Redesigning a minibinder against a Mut7-C RNase domain protein

The target is a Mut7-C RNase domain-containing protein from the archaeal group Nitrososphaerota, and the sequence used may be just one domain of it. The binder is a miniprotein of 63 residues.

Target sequence: MKNRFIVDGMLGSLARKLRIFGYDTLYNADLSDNEILKAASSEGRTILTSDQQLADRASKRRINCILLNEENDDEDRLATVLREAGEGEVHLNPEETRCSVCNGEVEPVGRDEVAGAVPEGVLAKQEKFYRCKSCGKIYWIGGHWKRLNELSENLKSNNQDNKKSPPQHNSPPATSR

Starting binder: RFSKKEYVPYDDEDFSLEDQKFIILSAVEFGDDKYLDEDLVDNYTNVEVEYDEENEQFIVYYD

Predicted structure:
């Protein structure tokens, strides 16, 4: 079963990316530390925070918590979350994504269904659209999606390159014929 | 009224200004920080995208 998260404070971009990768992720900047701890405990969520005091309180209560470095970018934060949560590789799949805005379910929709809500230039350049069933946000495979997919590929590379890759007795994969 | 603003270095002449506004708004909601400030993508509660004709740049207004 996939891990479920609750993200504190000033990590909204991380929360949105986790949702797009398909993780059920709560985010509300107005929650107090006590409210975060309660929601995490009652719903079985791992807390993501850069606040050492919150992490210490979670540890005392045996609530799963991952302490993140606020100075890191989201790529490094995601790498830490995936590693410490015991998640394998992530793949960006529009069929499994959650809404970045509201955490809701996202479903495929036809171009005709979104024509009134999407400008003509975007509509003309895309074949597939998706819409959040809850808040109505519309998604497509555009530049934002491609950049996030590249980020997920970088995460795979960085994890594999923790050590220098030794040469193998087999020919390198780059010898395509 | 918004308390903060950011000029955005987005420019794609293949799209109309209305298309580009929509794309930039989607980037904010996506958390795409390639050309958006970290404070904006991490902390916004409300957002609006405008085009500044004098400076020929998009502006993201946010709280």
């Amino acid at each position: 079963m996939k891990n479920r998260f609750i993200v504190d404070g000033m990590l909204g971009s991380l929360a949105r990316k986790l949702r797009i990768f398909g993780y059920d992720t709560l985010y509300n900047a107005d929650l107090s530390d006590n409210e975060i701890l309660k929601a995490a405990s009652s719903e079985g969520r791992t807390i993501l925070t850069s606040d050492q005091q919150l992490a210490d309180r979670a540890s005392k209560r045996r609530i799963n918590c991952i302490l993140l470095n606020e100075e890191n970018d989201d790529e490094d934060r995601l790498a830490t979350v995936l590693r410490e949560a015991g998640e394998g590789e992530v793949h960006l799949n529009p069929e499994e994504t959650r809404c970045s805005v509201c955490n809701g379910e996202v479903e495929p929709v036809g171009r005709d269904e979104v024509a009134g809500a999407v400008p003509e230039g975007v509509l003309a350049k895309q074949e597939k659209f998706y819409r959040c069933k809850s808040c109505g946000k519309i998604y497509w495979i555009g530049g934002h999606w491609k950049r996030l997919n590249e980020l997920s590929e970088n995460l795979k590379s960085n994890n594999q390159d923790n050590k220098k890759s030794p040469p193998q007795h087999n020919s390198p994969p780059a010898t395509s014929r | 009224r918004f308390s903060k603003k950011e000029y955005v270095p987005y420019d794609d002449e293949d799209f109309s200004l209305e298309d580009q506004k929509f794309i930039i708004l989607s980037a904010v909601e996506f958390g795409d920080d390639k050309y958006l400030d970290e404070d904006l993508v991490d902390n916004y509660t409300n957002v609006e995208v405008e085009y500044d004709e004098e400076n020929e740049q998009f502006i993201v207004y946010y709280d």

The site on the target has three neighboring parts. The binder's first helix and the loop before it lie on a patch formed by target Val118, Pro119, Gly121, Val122 and Trp140. The end of that helix reaches a largely hydrophobic pocket of target Ile20, Tyr139, His144, Trp145 and Leu148, flanked by Lys137 and Arg147. The second helix meets a more polar stretch around target Ser13 and Arg16.

All structures and outcomes here are computed predictions, untested by experiment. Each design makes replacements in the binder, building on the best design so far, and is compared with it.

Design 1. Asp19→Leu, Phe22→Tyr and Ala27→Leu all fall in the first helix. Asp19 hydrogen-bonds to the backbone of target Gly121, Phe22 rests on target Val118, Pro119 and Trp140, and Ala27 grazes target His144. The combination is predicted to impair binding severely, and the starting binder is kept. The model cannot place the variant with confidence. Leucine's inability to make the aspartate's hydrogen bond is one possible cause.

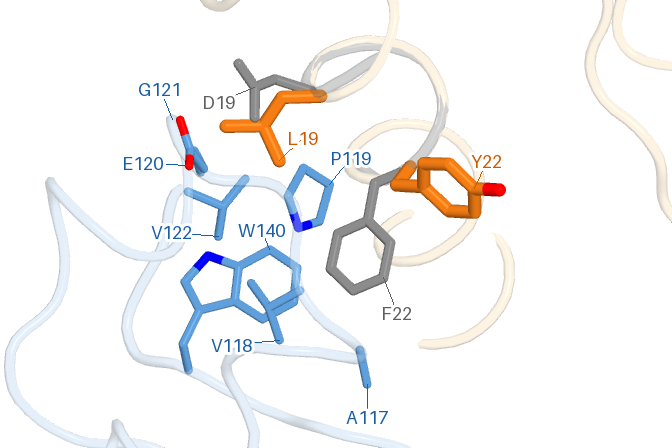
Phe22→Tyr and Asp19→Leu, with old side chains in gray and new ones in orange, beside target Pro119, Gly121 and Trp140 in blue. Dashes in these pictures mark polar contacts in a single prediction; the description keeps to bonds found in a majority of the models.

Design 2. Phe30→Trp alters the residue in the hydrophobic pocket. It comes with Lys34→Met, in the loop against target Arg147, and Asn43→Tyr, at the fringe of target Met10. By the model, this design is far less likely to bind. No reliable arrangement of the complex emerges. Tryptophan may be too large for the pocket, though the other replacements could contribute.

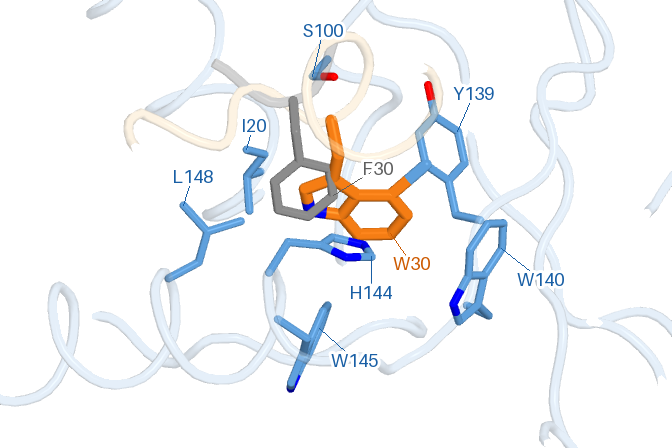
Phe30→Trp among target Ile20, Tyr139, His144, Trp145 and Leu148.

Design 3. Phe30→Met alone replaces the ring that touches target Ile20, Tyr139, His144, Trp145 and Leu148. It is predicted to improve binding and is carried forward. Methionine reaches the same residues, and elsewhere binder Asp14 gains a salt bridge to target Lys125. A flexible hydrophobic chain may settle into this pocket more easily than a rigid ring.

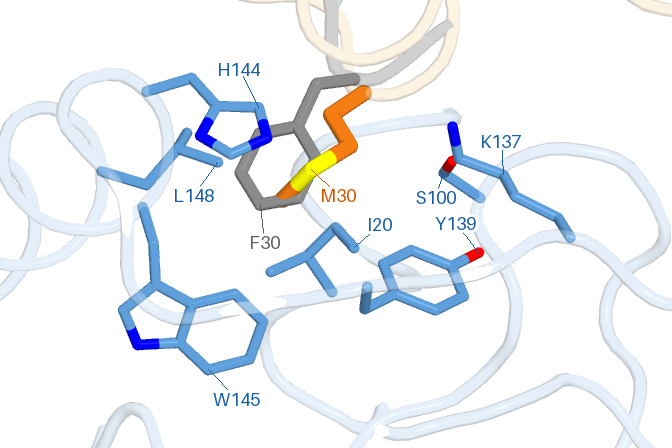
Phe30→Met among target Ile20, Tyr139, His144, Trp145 and Leu148.

Design 4. The replacements are Phe15→His, Asp32→Glu and Glu38→Asp. Loop residue Phe15 covers target Gly121, Val122, Lys125 and Arg177, Asp32 touches target His144 and pairs with Arg147, and Glu38 has no lasting contact. The result is a poorer predicted binder and is set aside. His15 only brushes target Lys125, while Glu32 keeps the salt bridge but loses the close packing. Reduced contact in both loops is a likely explanation.

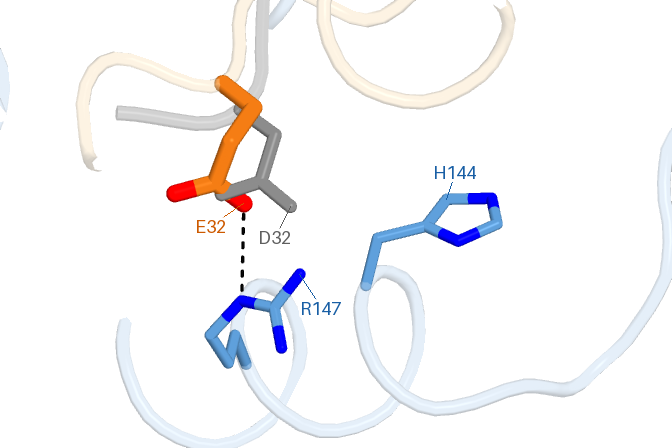
Asp32→Glu beside target His144 and Arg147.

Design 5. Asp32→Glu, beside target His144 and Arg147, now accompanies Glu18→Gln and Tyr44→Phe. Glu18 skims target Pro119, and Tyr44 leans on target Arg16. The predicted effect is negative, so none is kept. Gln18 and Phe44 pack against those same partners, but Glu32 leaves target His144, and binder salt bridges to target Lys17 and Lys125 disappear. Glutamate may be too long at position 32, although it is never tested alone.

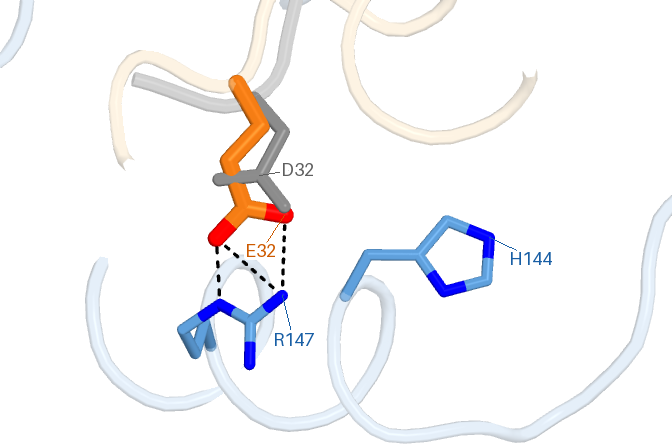
Asp32→Glu with target His144 and Arg147.

Design 6. Ser26→Tyr changes a first-helix residue that hydrogen-bonds to target Lys137 and His144 and sits against Trp140. The design is predicted to bind much more weakly and is dropped. Its position on the target becomes uncertain. Since this is the only replacement, the likely lesson is that the space around the serine cannot hold a large ring.

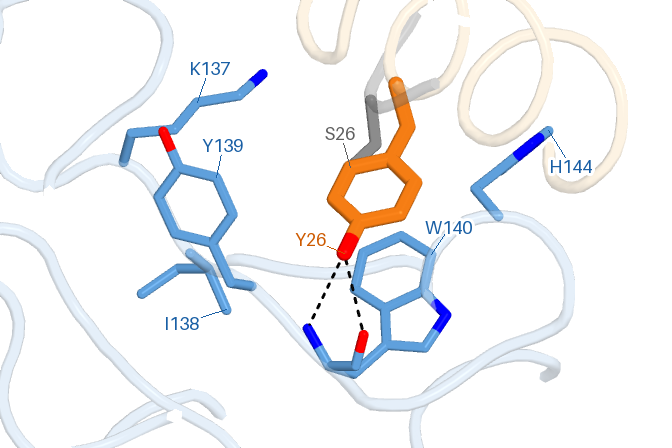
Ser26→Tyr near target Lys137, Trp140 and His144.

Design 7. Phe15→His, Asp19→Phe and Leu40→Val come together. Phe15 and Asp19 both lie on target Gly121 and Val122, with the aspartate bonding to their backbone, while Leu40 has no regular partner. Predicted binding falls sharply, and the design is discarded. There is no trustworthy complex to inspect, but phenylalanine's side chain cannot supply those hydrogen bonds, and histidine may again cover the patch poorly.

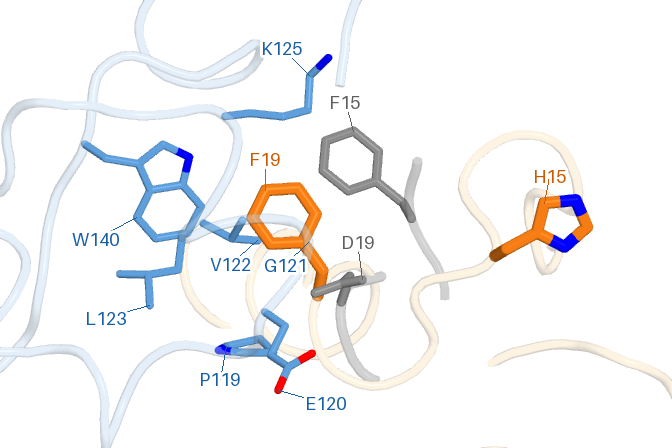
Asp19→Phe and Phe15→His near target Gly121, Val122 and Lys125.

Design 8. Asp14→Asn, Asp19→Tyr and Phe22→Val change, respectively, the partners of target Lys125, the Gly121 and Val122 backbone, and the surface around Pro119. This is a far poorer predicted binder and is not kept. The model finds no convincing way to dock it. Losing a charge pair, a small hydrogen-bond acceptor and an aromatic contact at once plausibly loosens this end of the helix.

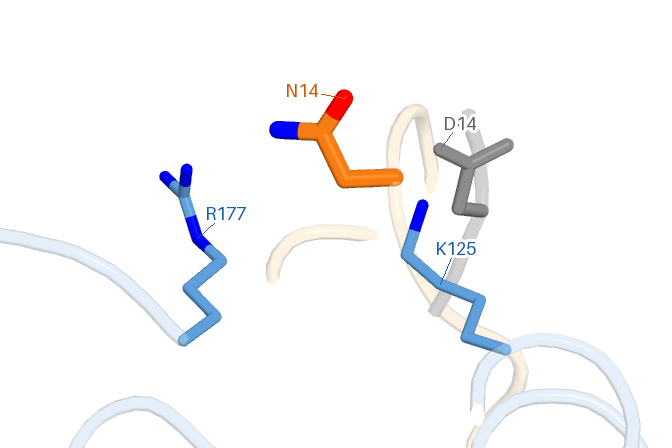
Asp14→Asn near target Lys125 and Arg177.

Design 9. Leu40→Ser affects a second-helix position with no persistent target contact. Predicted binding is about unchanged, and design 3 remains the best design so far. Ser40 also stays clear of the target, which probably explains the tolerance. Binder Ser26 loses its side-chain hydrogen bonds to target Lys137 and His144 at no evident cost, so its small size may matter more than those bonds.

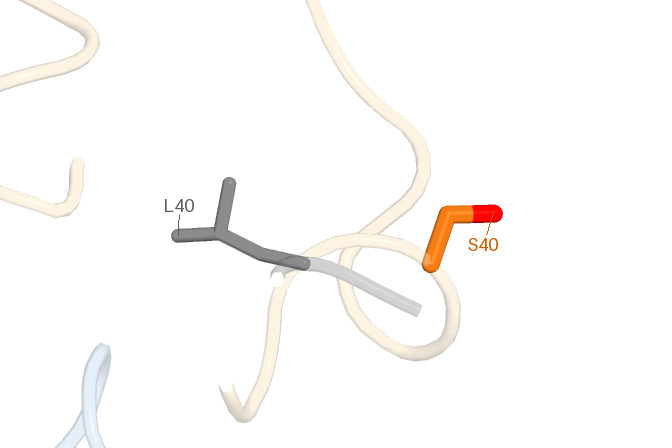
Leu40→Ser, with no target residue near enough to be drawn.

Design 10. Phe22→Trp, Ala27→Gly and Glu29→Ser run along the first helix. Phe22 lies on the patch around target Pro119, Ala27 touches target His144, and Glu29 contacts target Ser100 and Val101 and pairs with Lys137. The predicted effect is strongly negative, and the set is dropped. Without a dependable structure the cause stays open: tryptophan may crowd the patch, glycine tends to destabilize helices, and serine cannot form the salt bridge.

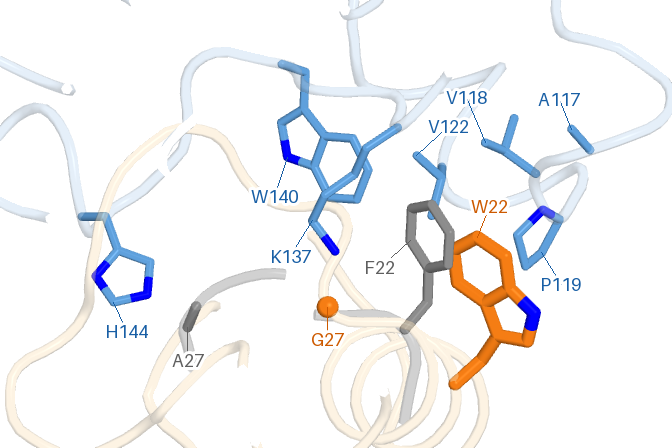
Phe22→Trp and Ala27→Gly near target Val118, Pro119, Trp140 and His144.

Design 11. Asp12→Tyr, at a loop position that just reaches target Arg177, joins Phe22→Ile and Ile23→Val. Phe22 spans target Val118, Pro119 and Trp140, and Ile23 presses on target Val122. The model rates this design much less likely to bind, so it is discarded. Ile22 retains only target Pro119, Val23 makes glancing contacts, and Tyr12 finds no stable partner. The smaller side chains probably leave the hydrophobic patch underfilled.

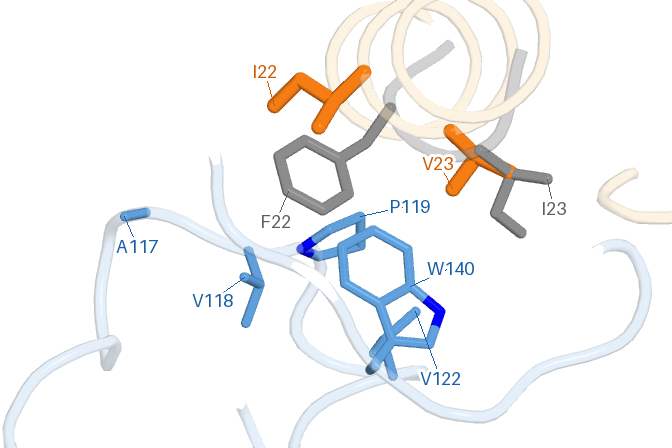
Phe22→Ile and Ile23→Val near target Val118, Pro119, Val122 and Trp140.

Design 12. The replacements are Ser26→Asn, Asp32→Leu and Leu40→Arg. Ser26 sits among target Lys137, Trp140 and His144, Asp32 pairs with target Arg147, and Leu40 is off the interface. Together they are predicted to impair binding and are not adopted. Asn26 still bonds to target Lys137, and Arg40 grazes target Met10. Leu32 gives up the salt bridge and lies on target His144 and Leu148, while binder Met30 loses target Trp145 and Leu148. The new hydrophobic contact apparently does not repay these losses.

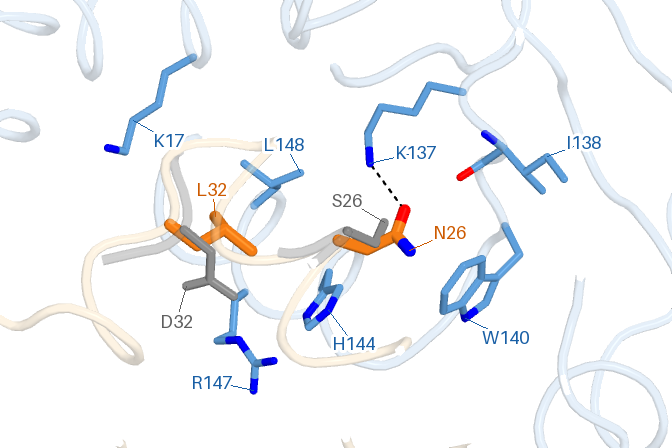
Ser26→Asn and Asp32→Leu near target Lys137, His144, Arg147 and Leu148.

Design 13. Phe15→Tyr, Lys34→Glu and Asp42→Asn span the interface. Phe15 covers the region of target Gly121 and Lys125, Lys34 lies against the likewise positive target Arg147, and the backbone of Asp42 bonds to target Tyr27. This design is predicted to bind more tightly and becomes the best design so far. Tyr15 keeps most of the ring's packing and bonds to target Gln126, Glu34 still touches target Arg147, and Asn42 adds hydrogen bonds to the backbone of target Gly12 and Ser13. Relief of charge repulsion and the new bonds may both help, but their shares cannot be separated.

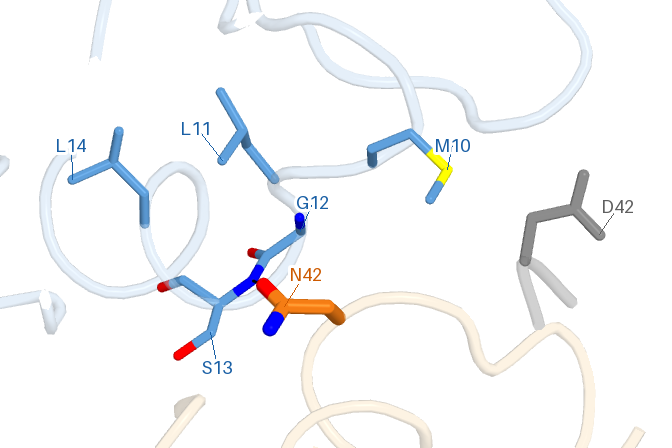
Asp42→Asn beside target Met10, Gly12 and Ser13.

Design 14. Val41→Leu changes a second-helix residue that rests on target Ser13 and bonds through its own backbone to target Ser13 and Arg16. The predicted effect is neutral, and valine stays. Leu41 loses the packing but keeps both bonds, suggesting that the backbone does much of the work here.

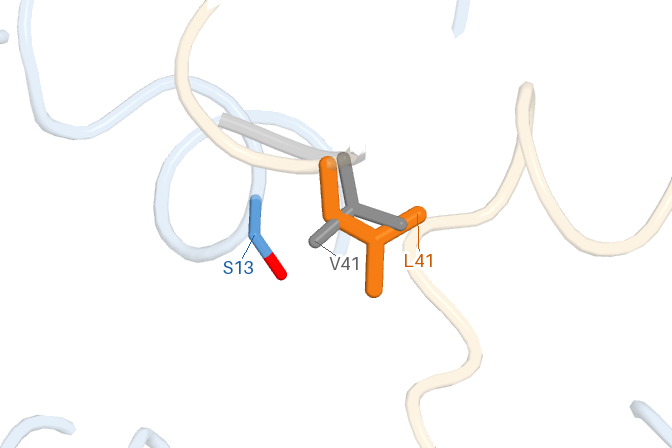
Val41→Leu beside target Ser13.

Design 15. Ser26→Asn and Glu29→Gln are combined with Val41→Leu. Ser26 and Glu29 both engage target Lys137, and Val41 meets target Ser13. The design is predicted to bind more weakly and is set aside. Asn26 adds contact with target His144, Gln29 trades the salt bridge for a hydrogen bond, and Leu41 loses target Ser13. With both gains and losses, the contacts give no clear explanation.

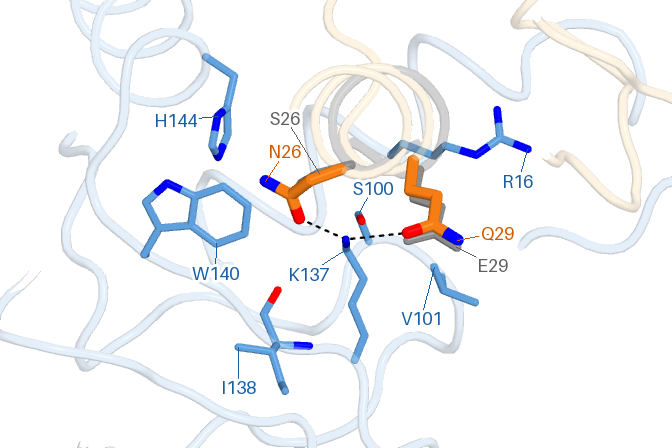
Glu29→Gln and Ser26→Asn near target Val101, Lys137, Trp140 and His144.

Design 16. Glu29→Gln returns with Asp39→Glu and Asn43→Gln. Glu29 pairs with target Lys137, Asp39 has no consistent contact, and Asn43 only skirts target Gly9 and Met10. The outcome is a better predicted binder, and all three are carried forward. Gln29 hydrogen-bonds to target Lys137, Gln43 now lies against target Met10, and Glu39 remains free. The longer reach at position 43 may help. Gln29 is evidently tolerated, which casts suspicion on Asn26 in design 15.

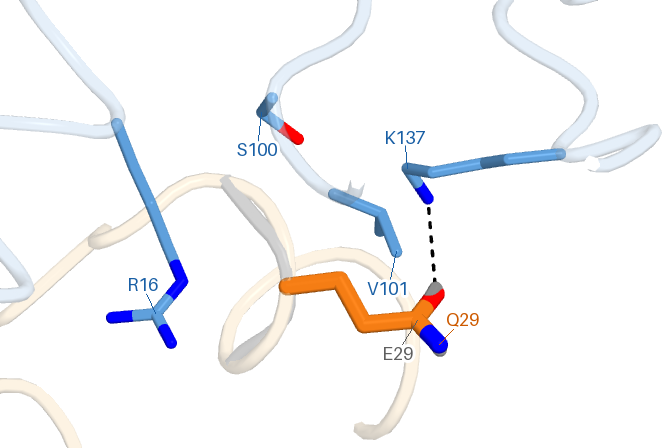
Glu29→Gln near target Ser100, Val101 and Lys137.

Design 17. The replacements are Tyr15→His, Ser26→Thr and Val41→Ile. Tyr15 covers target Gly121, Val122 and Lys125, Ser26 meets target Lys137 and Trp140, and Val41 bonds to target Ser13 and Arg16. They are predicted to impair binding greatly and are dropped. His15 hardly reaches the target, binder Asp19 loses target Val122, and Ile41 loses its backbone bonds. Thr26 gains packing, but weakening at both ends of the interface probably outweighs it.

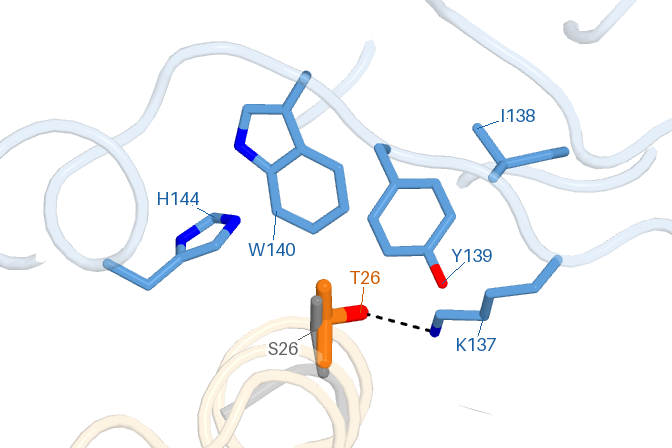
Ser26→Thr near target Lys137, Trp140 and His144.

The best design overall is design 16, which carries Phe15→Tyr, Glu29→Gln, Phe30→Met, Lys34→Glu, Asp39→Glu, Asp42→Asn and Asn43→Gln. It is a far better predicted binder than the start, and its interface is modelled with confidence.

Final binder: RFSKKEYVPYDDEDYSLEDQKFIILSAVQMGDDEYLDEELVNQYTNVEVEYDEENEQFIVYYD

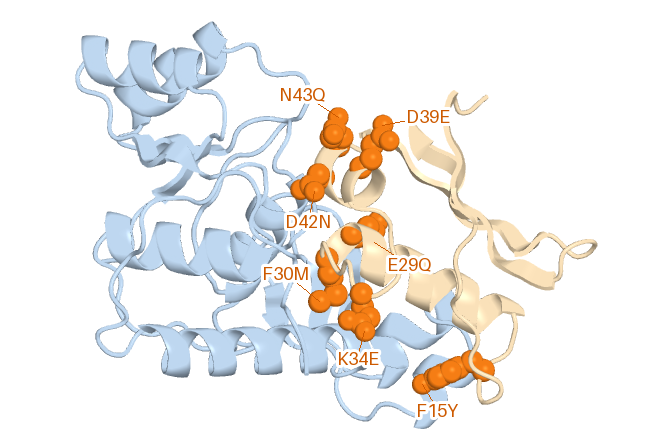
The final complex, with the target in pale blue, the binder in pale orange and side chains that differ from the start as orange spheres.

On the patch around target Pro119 and Val122, the predictions favor a binder with tyrosine or phenylalanine at position 15, Asp19 to bond to the target backbone, and Phe22 and Ile23 for hydrophobic cover. Every design with His15 or a replacement at 19 or 22 fares worse, though none tests such a change alone.

In the center, they favor a small serine at 26, glutamine or glutamate at 29 to meet target Lys137, and methionine at 30 for the pocket, the only gain traced to a single replacement. Near target Arg147, they prefer the acidic pair Asp32 and Glu34. Larger residues at 26, especially tyrosine, are best avoided, as probably are tryptophan at 30 and glutamate or leucine at 32.

Along the second helix, the predictions favor keeping the backbone bonds of Val41, with neutral amides at 42 and 43 to meet target Gly12, Ser13 and Met10. Binder position 40 appears to contribute little.